Swaps in a minibinder against a Marinobacterium CoA-binding domain-containing protein

A tryptophan on a short helix stood out at this site, with acidic side chains, a phenylalanine and a histidine nearby. The target was a CoA-binding domain-containing protein from an unclassified Marinobacterium, possibly represented here by just one domain, and the binder was a helical protein of 89 residues. All structures and binding outcomes were computed, and none was measured.

Target sequence: MLDKILNAFRNSKWRGSSFIIVGIDFVEHQLAQALLERGGKIIAFIDDEPWSHKTEMLGAPLRYPSEIEALAQRHDVQAVVTFNQRAELLPDECIQQLSSMNIPTVQMDPNLSLEEQLNTISSTLASYEQK

Starting binder sequence: SLLRRVLERYVERNKRRIRDALPDDPEKAERVIERLKAAAEKTLERAEREGLTPEEMMKAFFLEMVPIYSEVGNEKMRFLAYLVLKRLQ

A model of the two together, with the target as the first chain:
Amino acid sequence: MLDKILNAFRNSKWRGSSFIIVGIDFVEHQLAQALLERGGKIIAFIDDEPWSHKTEMLGAPLRYPSEIEALAQRHDVQAVVTFNQRAELLPDECIQQLSSMNIPTVQMDPNLSLEEQLNTISSTLASYEQK
Amino acid sequence: SLLRRVLERYVERNKRRIRDALPDDPEKAERVIERLKAAAEKTLERAEREGLTPEEMMKAFFLEMVPIYSEVGNEKMRFLAYLVLKRLQ
Repeated sequence: MLDKILNAFRNSKWRGSSFIIVGIDFVEHQLAQALLERGGKIIAFIDDEPWSHKTEMLGAPLRYPSEIEALAQRHDVQAVVTFNQRAELLPDECIQQLSSMNIPTVQMDPNLSLEEQLNTISSTLASYEQK
Repeated sequence: SLLRRVLERYVERNKRRIRDALPDDPEKAERVIERLKAAAEKTLERAEREGLTPEEMMKAFFLEMVPIYSEVGNEKMRFLAYLVLKRLQ
């Protein structure tokens, strides 16, 4: 009974939260899958290779870096997540635009465990909440 | 040529991915990279001979990449093979 209650809590923790994830490699896929399993949504993955453009990952489309601002305007995006090795896809100008929209950018350390990564996102969203 | 530039840029990006996937065995990473480079040259020669478009060339190359990556046998390399397979869709 306790395990089912805790599992139900985990499965709904990210309900209503939507994300853009920069990059399509192993660490991005792993984090996205964890968010989806916990009720979150992935609006898009960001990649700059043209042969990826017509593909999907985990049910979400792949989009170009130039589309991030438009996606954030059309959707209720809680955060944009980028790992350190993909930072070149998210230039400072884009980060500043997202900040003006009250959307944090999370620069994730890929060496963190999956739970530590999720906690980093949770902490960032808590600090951005405007109440 | 356009074909060579497209393929060489893609190979360079994948060198980093292979090294990141095999951080504890750099000698194996370089062997996989050499196989990748050999497959790229073979694919480019065919593409130029047959007048393939860049898209046709890249699909042919992706087909060569899948066994190269899958045969390594670790989780991260299998994921890279999976990404390549998705691009054949």

In the starting model, the binder's Val6, Tyr10, Met58, Phe62 and Arg87 gathered around the target's Trp51. Arginines on binder helix 1 paired with the target's Asp25, Asp48 and Glu49, while helix 4 lay against the target's Phe26. Each trial changed the binder and was compared with the reference, meaning the best design up to that point.

1. The swap p.Tyr10Arg replaced a helix 1 tyrosine that packed against the target's Glu49 and Trp51. The variant was predicted to underperform the reference. No reliable bound arrangement emerged, so its contacts could not be read. Arginine could in principle pair with Glu49, but it was probably a poor substitute for a ring beside the tryptophan.

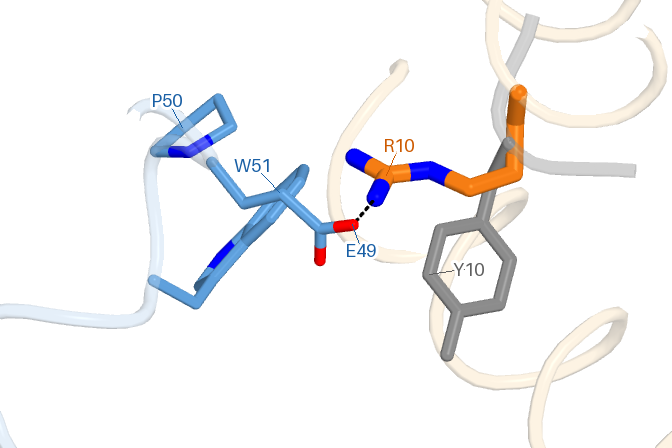
Close-up of p.Tyr10Arg with target Glu49, Pro50 and Trp51, showing the old side chain in gray, the new one in orange and the target's residues in blue. Here and below, any dashes link polar atoms that lie close in one sampled model; some don't hold up in repeat predictions, and the text doesn't count them.

2. In helix 4, p.Lys76Ala shortened a lysine that rested on the target's Phe26. The modelled result was a regression from the reference, and the binder could not be placed with confidence. Lysine's long hydrocarbon stem can cover part of an aromatic ring, and alanine's methyl group probably fell short.

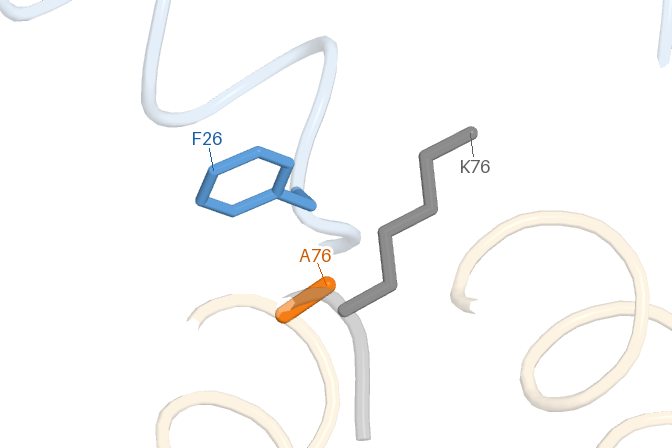
Close-up of p.Lys76Ala with target Phe26.

3. The swap p.Tyr10Lys put a flexible amine in place of the ring lying against the target's Glu49 and Trp51. Introducing it lowered predicted binding and left the complex poorly defined. As with arginine, a positive charge near the glutamate apparently did not repay the loss of flat aromatic surface.

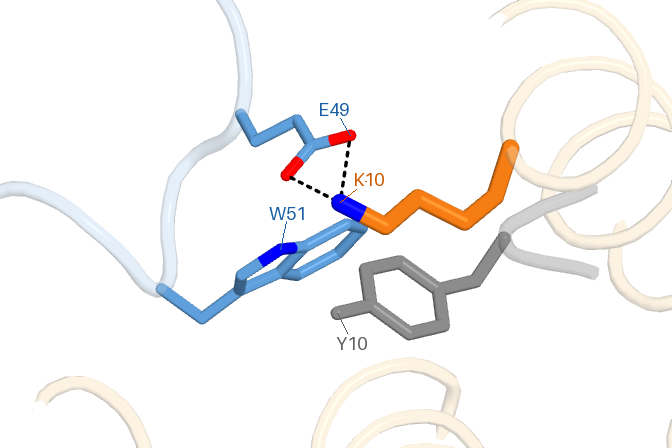
Close-up of p.Tyr10Lys with target Glu49 and Trp51.

4. Binder Arg17, on helix 1, formed salt bridges with the target's Asp25 and Glu49, although it also sat near the target's like-charged Arg86. The effect of p.Arg17Phe on computed binding was strongly detrimental. No trustworthy pose was found. Phenylalanine removed the possible repulsion but offered the carboxylates no partner, and the charge pairing probably mattered more.

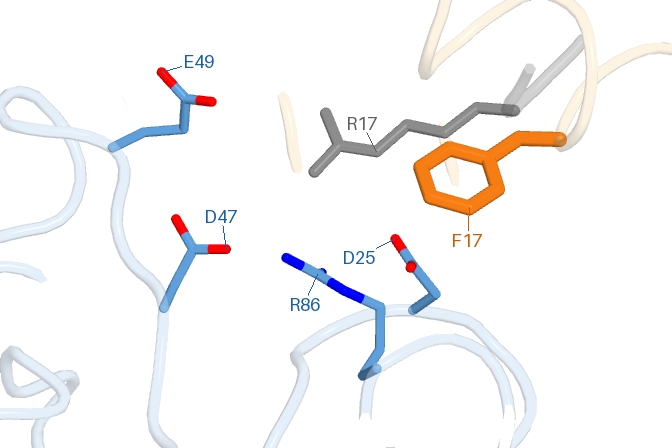
Close-up of p.Arg17Phe with target Asp25, Asp47, Glu49 and Arg86.

5. The swap p.Val32Leu enlarged a helix 2 residue that had no persistent contact with the target. The variant's predicted binding fell far below that of the reference, and its placement was uncertain. Interface contacts did not explain this, though the larger side chain may have disturbed the binder's own packing.

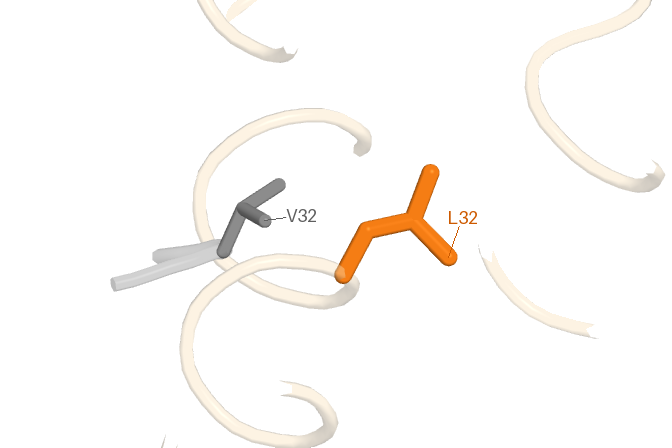
Close-up of p.Val32Leu, with no target residue near enough to be drawn.

6. Phe79, on binder helix 4, lay against the target's Asp25, Phe26 and His29. The swap p.Phe79Met was a computed step back from the reference, with no dependable model of the complex. Methionine kept the hydrophobic character, which suggested that the patch also needed the shape of a broad, rigid ring.

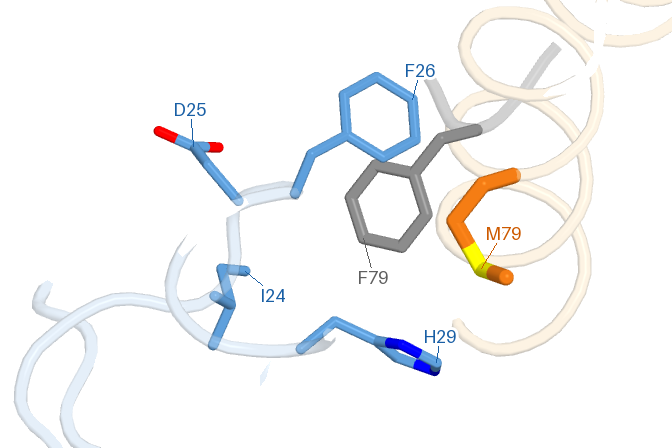
Close-up of p.Phe79Met with target Ile24, Asp25, Phe26 and His29.

7. The swap p.Tyr10Phe removed only the hydroxyl from the side chain touching the target's Glu49 and Trp51. Introducing it left predicted binding about the same, and the reference was retained. Phe10 packed on the same residues as the tyrosine had. Set beside the arginine and lysine variants, this pointed to the ring as the useful feature and the hydroxyl as dispensable.

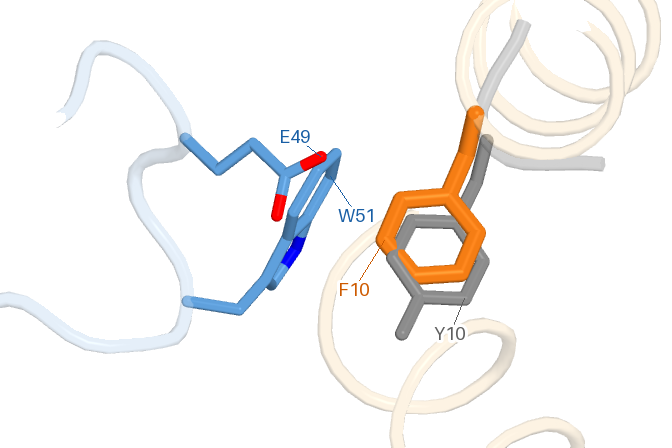
Close-up of p.Tyr10Phe with target Glu49 and Trp51.

8. With p.Arg17Glu, the charge was reversed on the residue that bridged to the target's Asp25 and Glu49 and neighbored its Arg86. The modelled effect on binding was severely detrimental, and no convincing pose remained. Glutamate might have suited Arg86, but repulsion from the surrounding acids probably dominated.

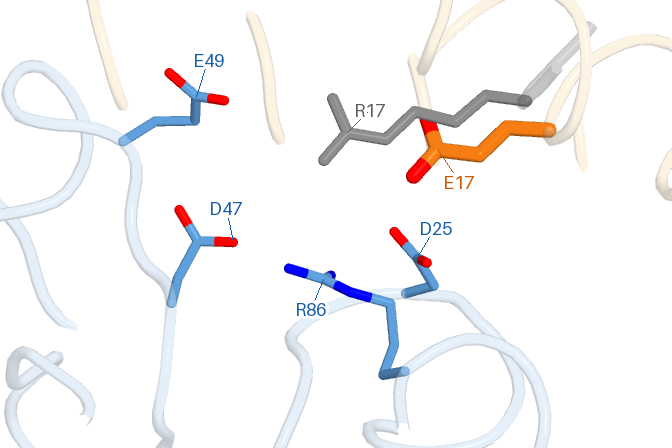
Close-up of p.Arg17Glu with target Asp25, Asp47, Glu49 and Arg86.

9. The swap p.Leu80Met altered a helix 4 residue that made no lasting contact with the target. The variant outperformed the reference in predicted binding and became the new reference. Met80 also stayed off the target. Elsewhere, binder Arg17 gained a salt bridge to the target's Asp47 and binder Leu83 settled on the target's Ile24, while binder Arg87 lost its hydrogen bond to the target's Ser52. The benefit was presumably indirect, perhaps a small adjustment in how helix 4 sat.

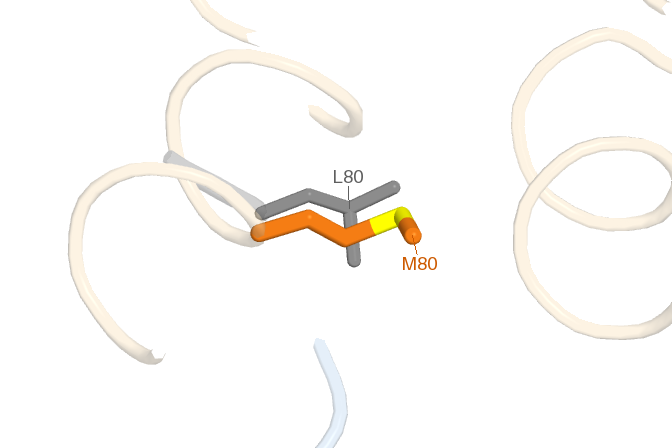
Close-up of p.Leu80Met, with no target residue close enough to be shown.

10. The swap p.Phe79His placed a smaller, polar ring at the position facing the target's Asp25, Phe26 and His29. It registered as a large predicted regression, and the binder had no well-defined position on the target. Together with the methionine result, this suggested that neither a ring nor hydrophobicity was sufficient alone, and that phenylalanine fitted because it supplied both.

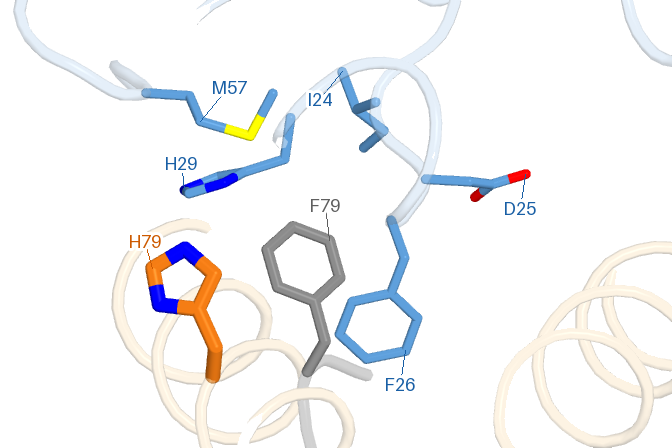
Close-up of p.Phe79His with target Ile24, Asp25, Phe26, His29 and Met57.

11. Arg87, near the end of binder helix 4, packed on the target's Trp51 in the reference. Introducing p.Arg87Leu greatly raised predicted binding, and the swap was carried forward alongside Met80. Leu87 packed on the target's Ser52, while binder Arg17 picked up contact with the target's Ile24 and lost its salt bridge to Glu49. The old arginine had already lost its polar contacts, so a compact nonpolar side chain may have filled this space without the cost of shielding an unpaired charge from water.

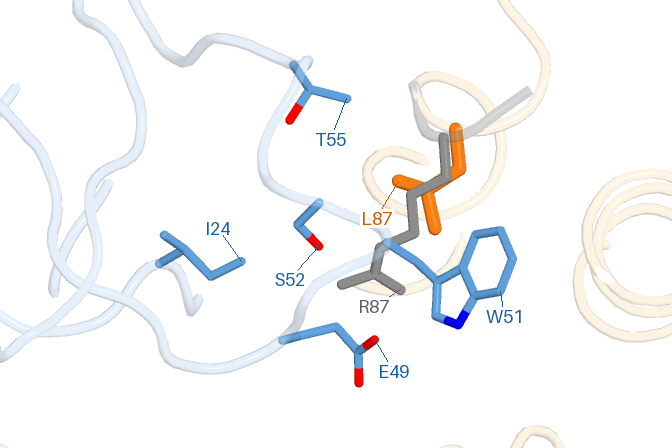
Close-up of p.Arg87Leu with target Ile24, Glu49, Trp51, Ser52 and Thr55.

12. The swap p.Arg17Gly deleted a side chain that by then packed on the target's Ile24 and Asp25, formed salt bridges with Asp25 and Asp47, and remained near Arg86. Its computed effect on binding was heavily detrimental, with no credible pose. Glycine can also loosen a helix, but the loss it shared with phenylalanine and glutamate was the positive charge facing the target's acids.

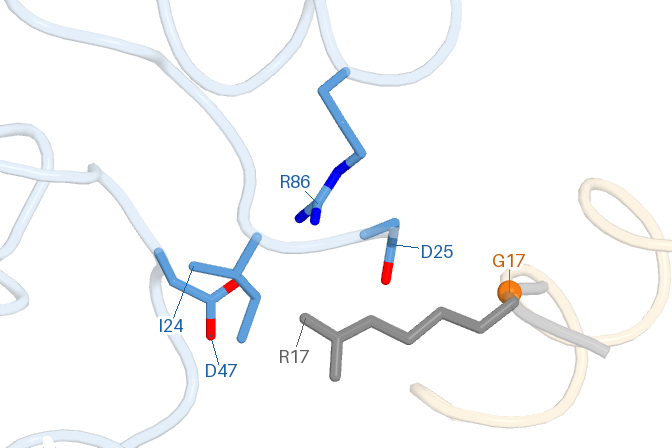
Close-up of p.Arg17Gly with target Ile24, Asp25, Asp47 and Arg86, the variant laid onto the earlier design's pose.

13. The swap p.Tyr10Arg was tried on the reference carrying Met80 and Leu87, where the tyrosine still touched the target's Glu49 and Trp51. The variant was predicted to underperform that reference by a wide margin. Arg10 packed on Glu49 and formed a salt bridge with it, but no longer touched Trp51. Binder Leu87 moved against the tryptophan, binder Arg17 left the target's Ile24, and binder Arg13 came close to the target's Arg86. The new ion pair apparently could not offset the lost ring packing and the added repulsion.

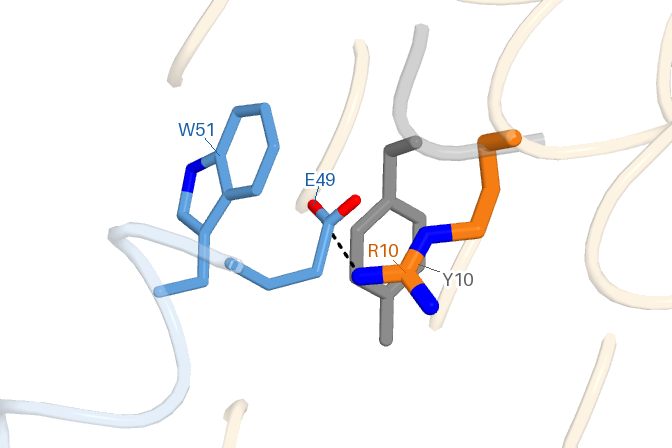
Close-up of p.Tyr10Arg with target Glu49 and Trp51.

14. On helix 3, p.Met58Tyr exchanged a methionine that packed on the target's Trp51 for an aromatic residue. The computed outcome was a steep regression from the reference. Tyr58 still touched Trp51, and the only contact lost was between binder Arg17 and the target's Ile24, which hardly explained so large a drop. A stiff, bulky ring may have fitted less well where methionine could mold itself to the tryptophan.

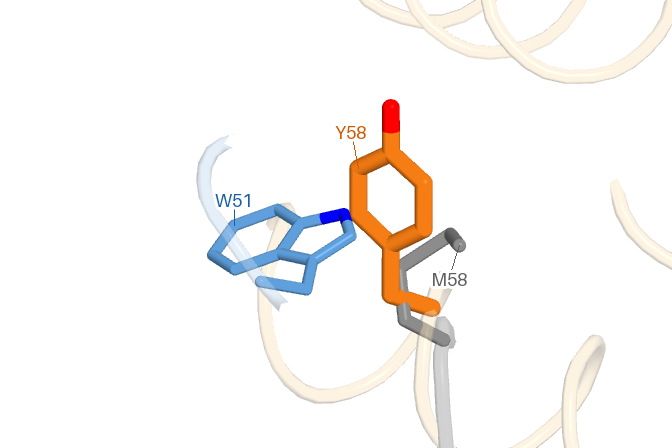
Close-up of p.Met58Tyr with target Trp51.

15. The swap p.Val6Glu put an acid on helix 1 in place of a valine that touched the target's Trp51. Introducing it raised predicted binding, and the variant became the reference. Glu6 kept the packing and added a hydrogen bond to Trp51. Tryptophan's ring NH is a hydrogen-bond donor, so glutamate probably served twice over, with its stem against the ring and its carboxylate as the acceptor.

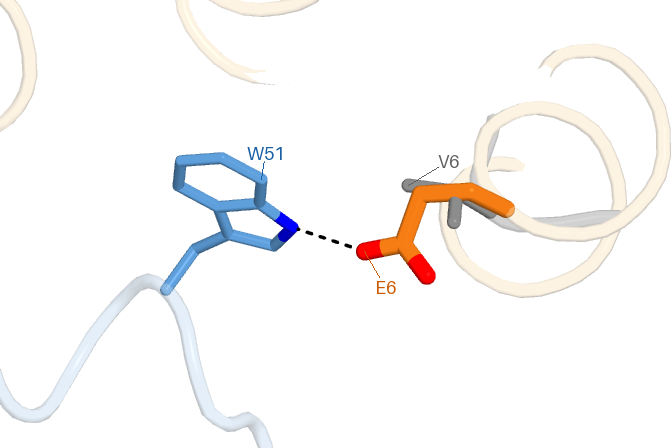
Close-up of p.Val6Glu with target Trp51.

16. With Glu6 now a helical turn away, p.Tyr10Arg again replaced the tyrosine lying on the target's Glu49 and Trp51. The effect on modelled binding was sharply detrimental. Arg10 paired with Glu49 but lost Trp51, and the binder shifted on the target. Binder Arg9 and Arg13 gained salt bridges to the target's Asp48, with Arg13 also nearing the target's Arg86. Meanwhile, binder Glu6 lost its hydrogen bond to Trp51, Met58 came off that ring, and Asp20 parted from the target's Gln85. Extra salt bridges seemed a poor trade for a well-enclosed tryptophan.

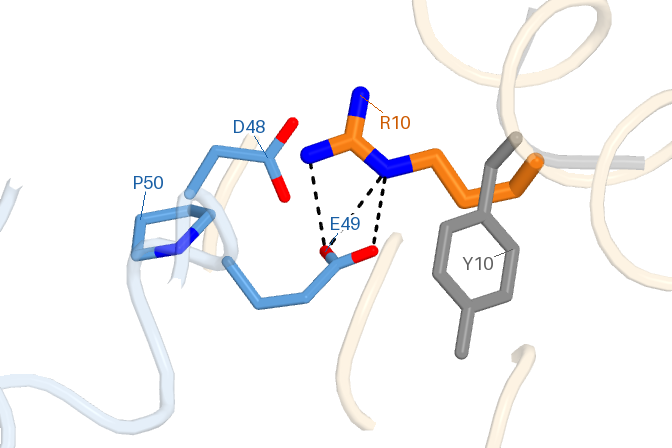
Close-up of p.Tyr10Arg with target Asp48, Glu49 and Pro50, the old binder laid onto the new pose.

17. The swap p.Arg17Leu replaced an arginine that, in this reference, formed a salt bridge with the target's Asp25 and lay near its Arg86. The variant's predicted binding trailed the reference by far, and no secure pose was obtained. Leucine favors helices, so its sharing glycine's outcome argued against helix loosening as the sole cause. The missing partner for Asp25 fitted every swap at this position.

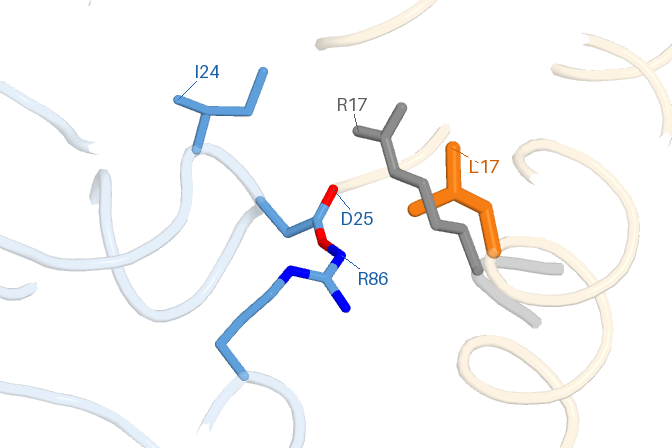
Close-up of p.Arg17Leu with target Ile24, Asp25 and Arg86, the variant laid onto the earlier design's pose.

The best design overall was the reference from trial 15, p.Val6Glu/p.Leu80Met/p.Arg87Leu. It was predicted to bind far better than the starting design, and its interface was modelled with confidence.

Final binder sequence: SLLRRELERYVERNKRRIRDALPDDPEKAERVIERLKAAAEKTLERAEREGLTPEEMMKAFFLEMVPIYSEVGNEKMRFMAYLVLKLLQ

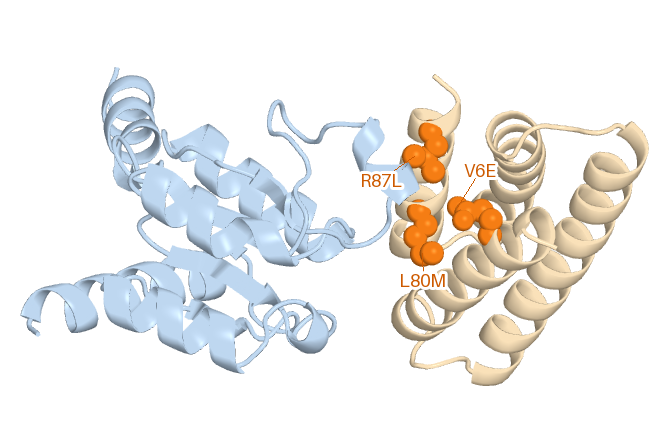
The whole final complex, with the target in pale blue, the binder in pale orange and the side chains that differ from the start as orange spheres.

The predictions favored a binder that enclosed the target's Trp51. That meant an aromatic ring at binder position 10, either tyrosine or phenylalanine, methionine rather than tyrosine at 58, and glutamate at 6 to combine packing with a hydrogen bond. Binder Glu55 and Phe62 completed the enclosure but were not varied. Nearby, leucine was much preferred to arginine at 87.

Around the target's Phe26, the models favored phenylalanine at binder position 79, which also reached the target's Asp25, His29 and Met57, and lysine over alanine at 76. Between the aromatic patches they favored arginine at 17, paired with the target's Asp25 despite the nearness of its Arg86. Binder Arg13 and Arg16 added untested salt bridges to the target's Glu49 and Glu88. Away from direct contact, methionine was preferred to leucine at 80 and valine to leucine at 32.

The changes to avoid, by these predictions, were trading the ring at 10 for a positive charge, removing or reversing the charge at 17, putting a flexible or polar side chain at 79, trimming 76, and adding bulk at 58 or 32.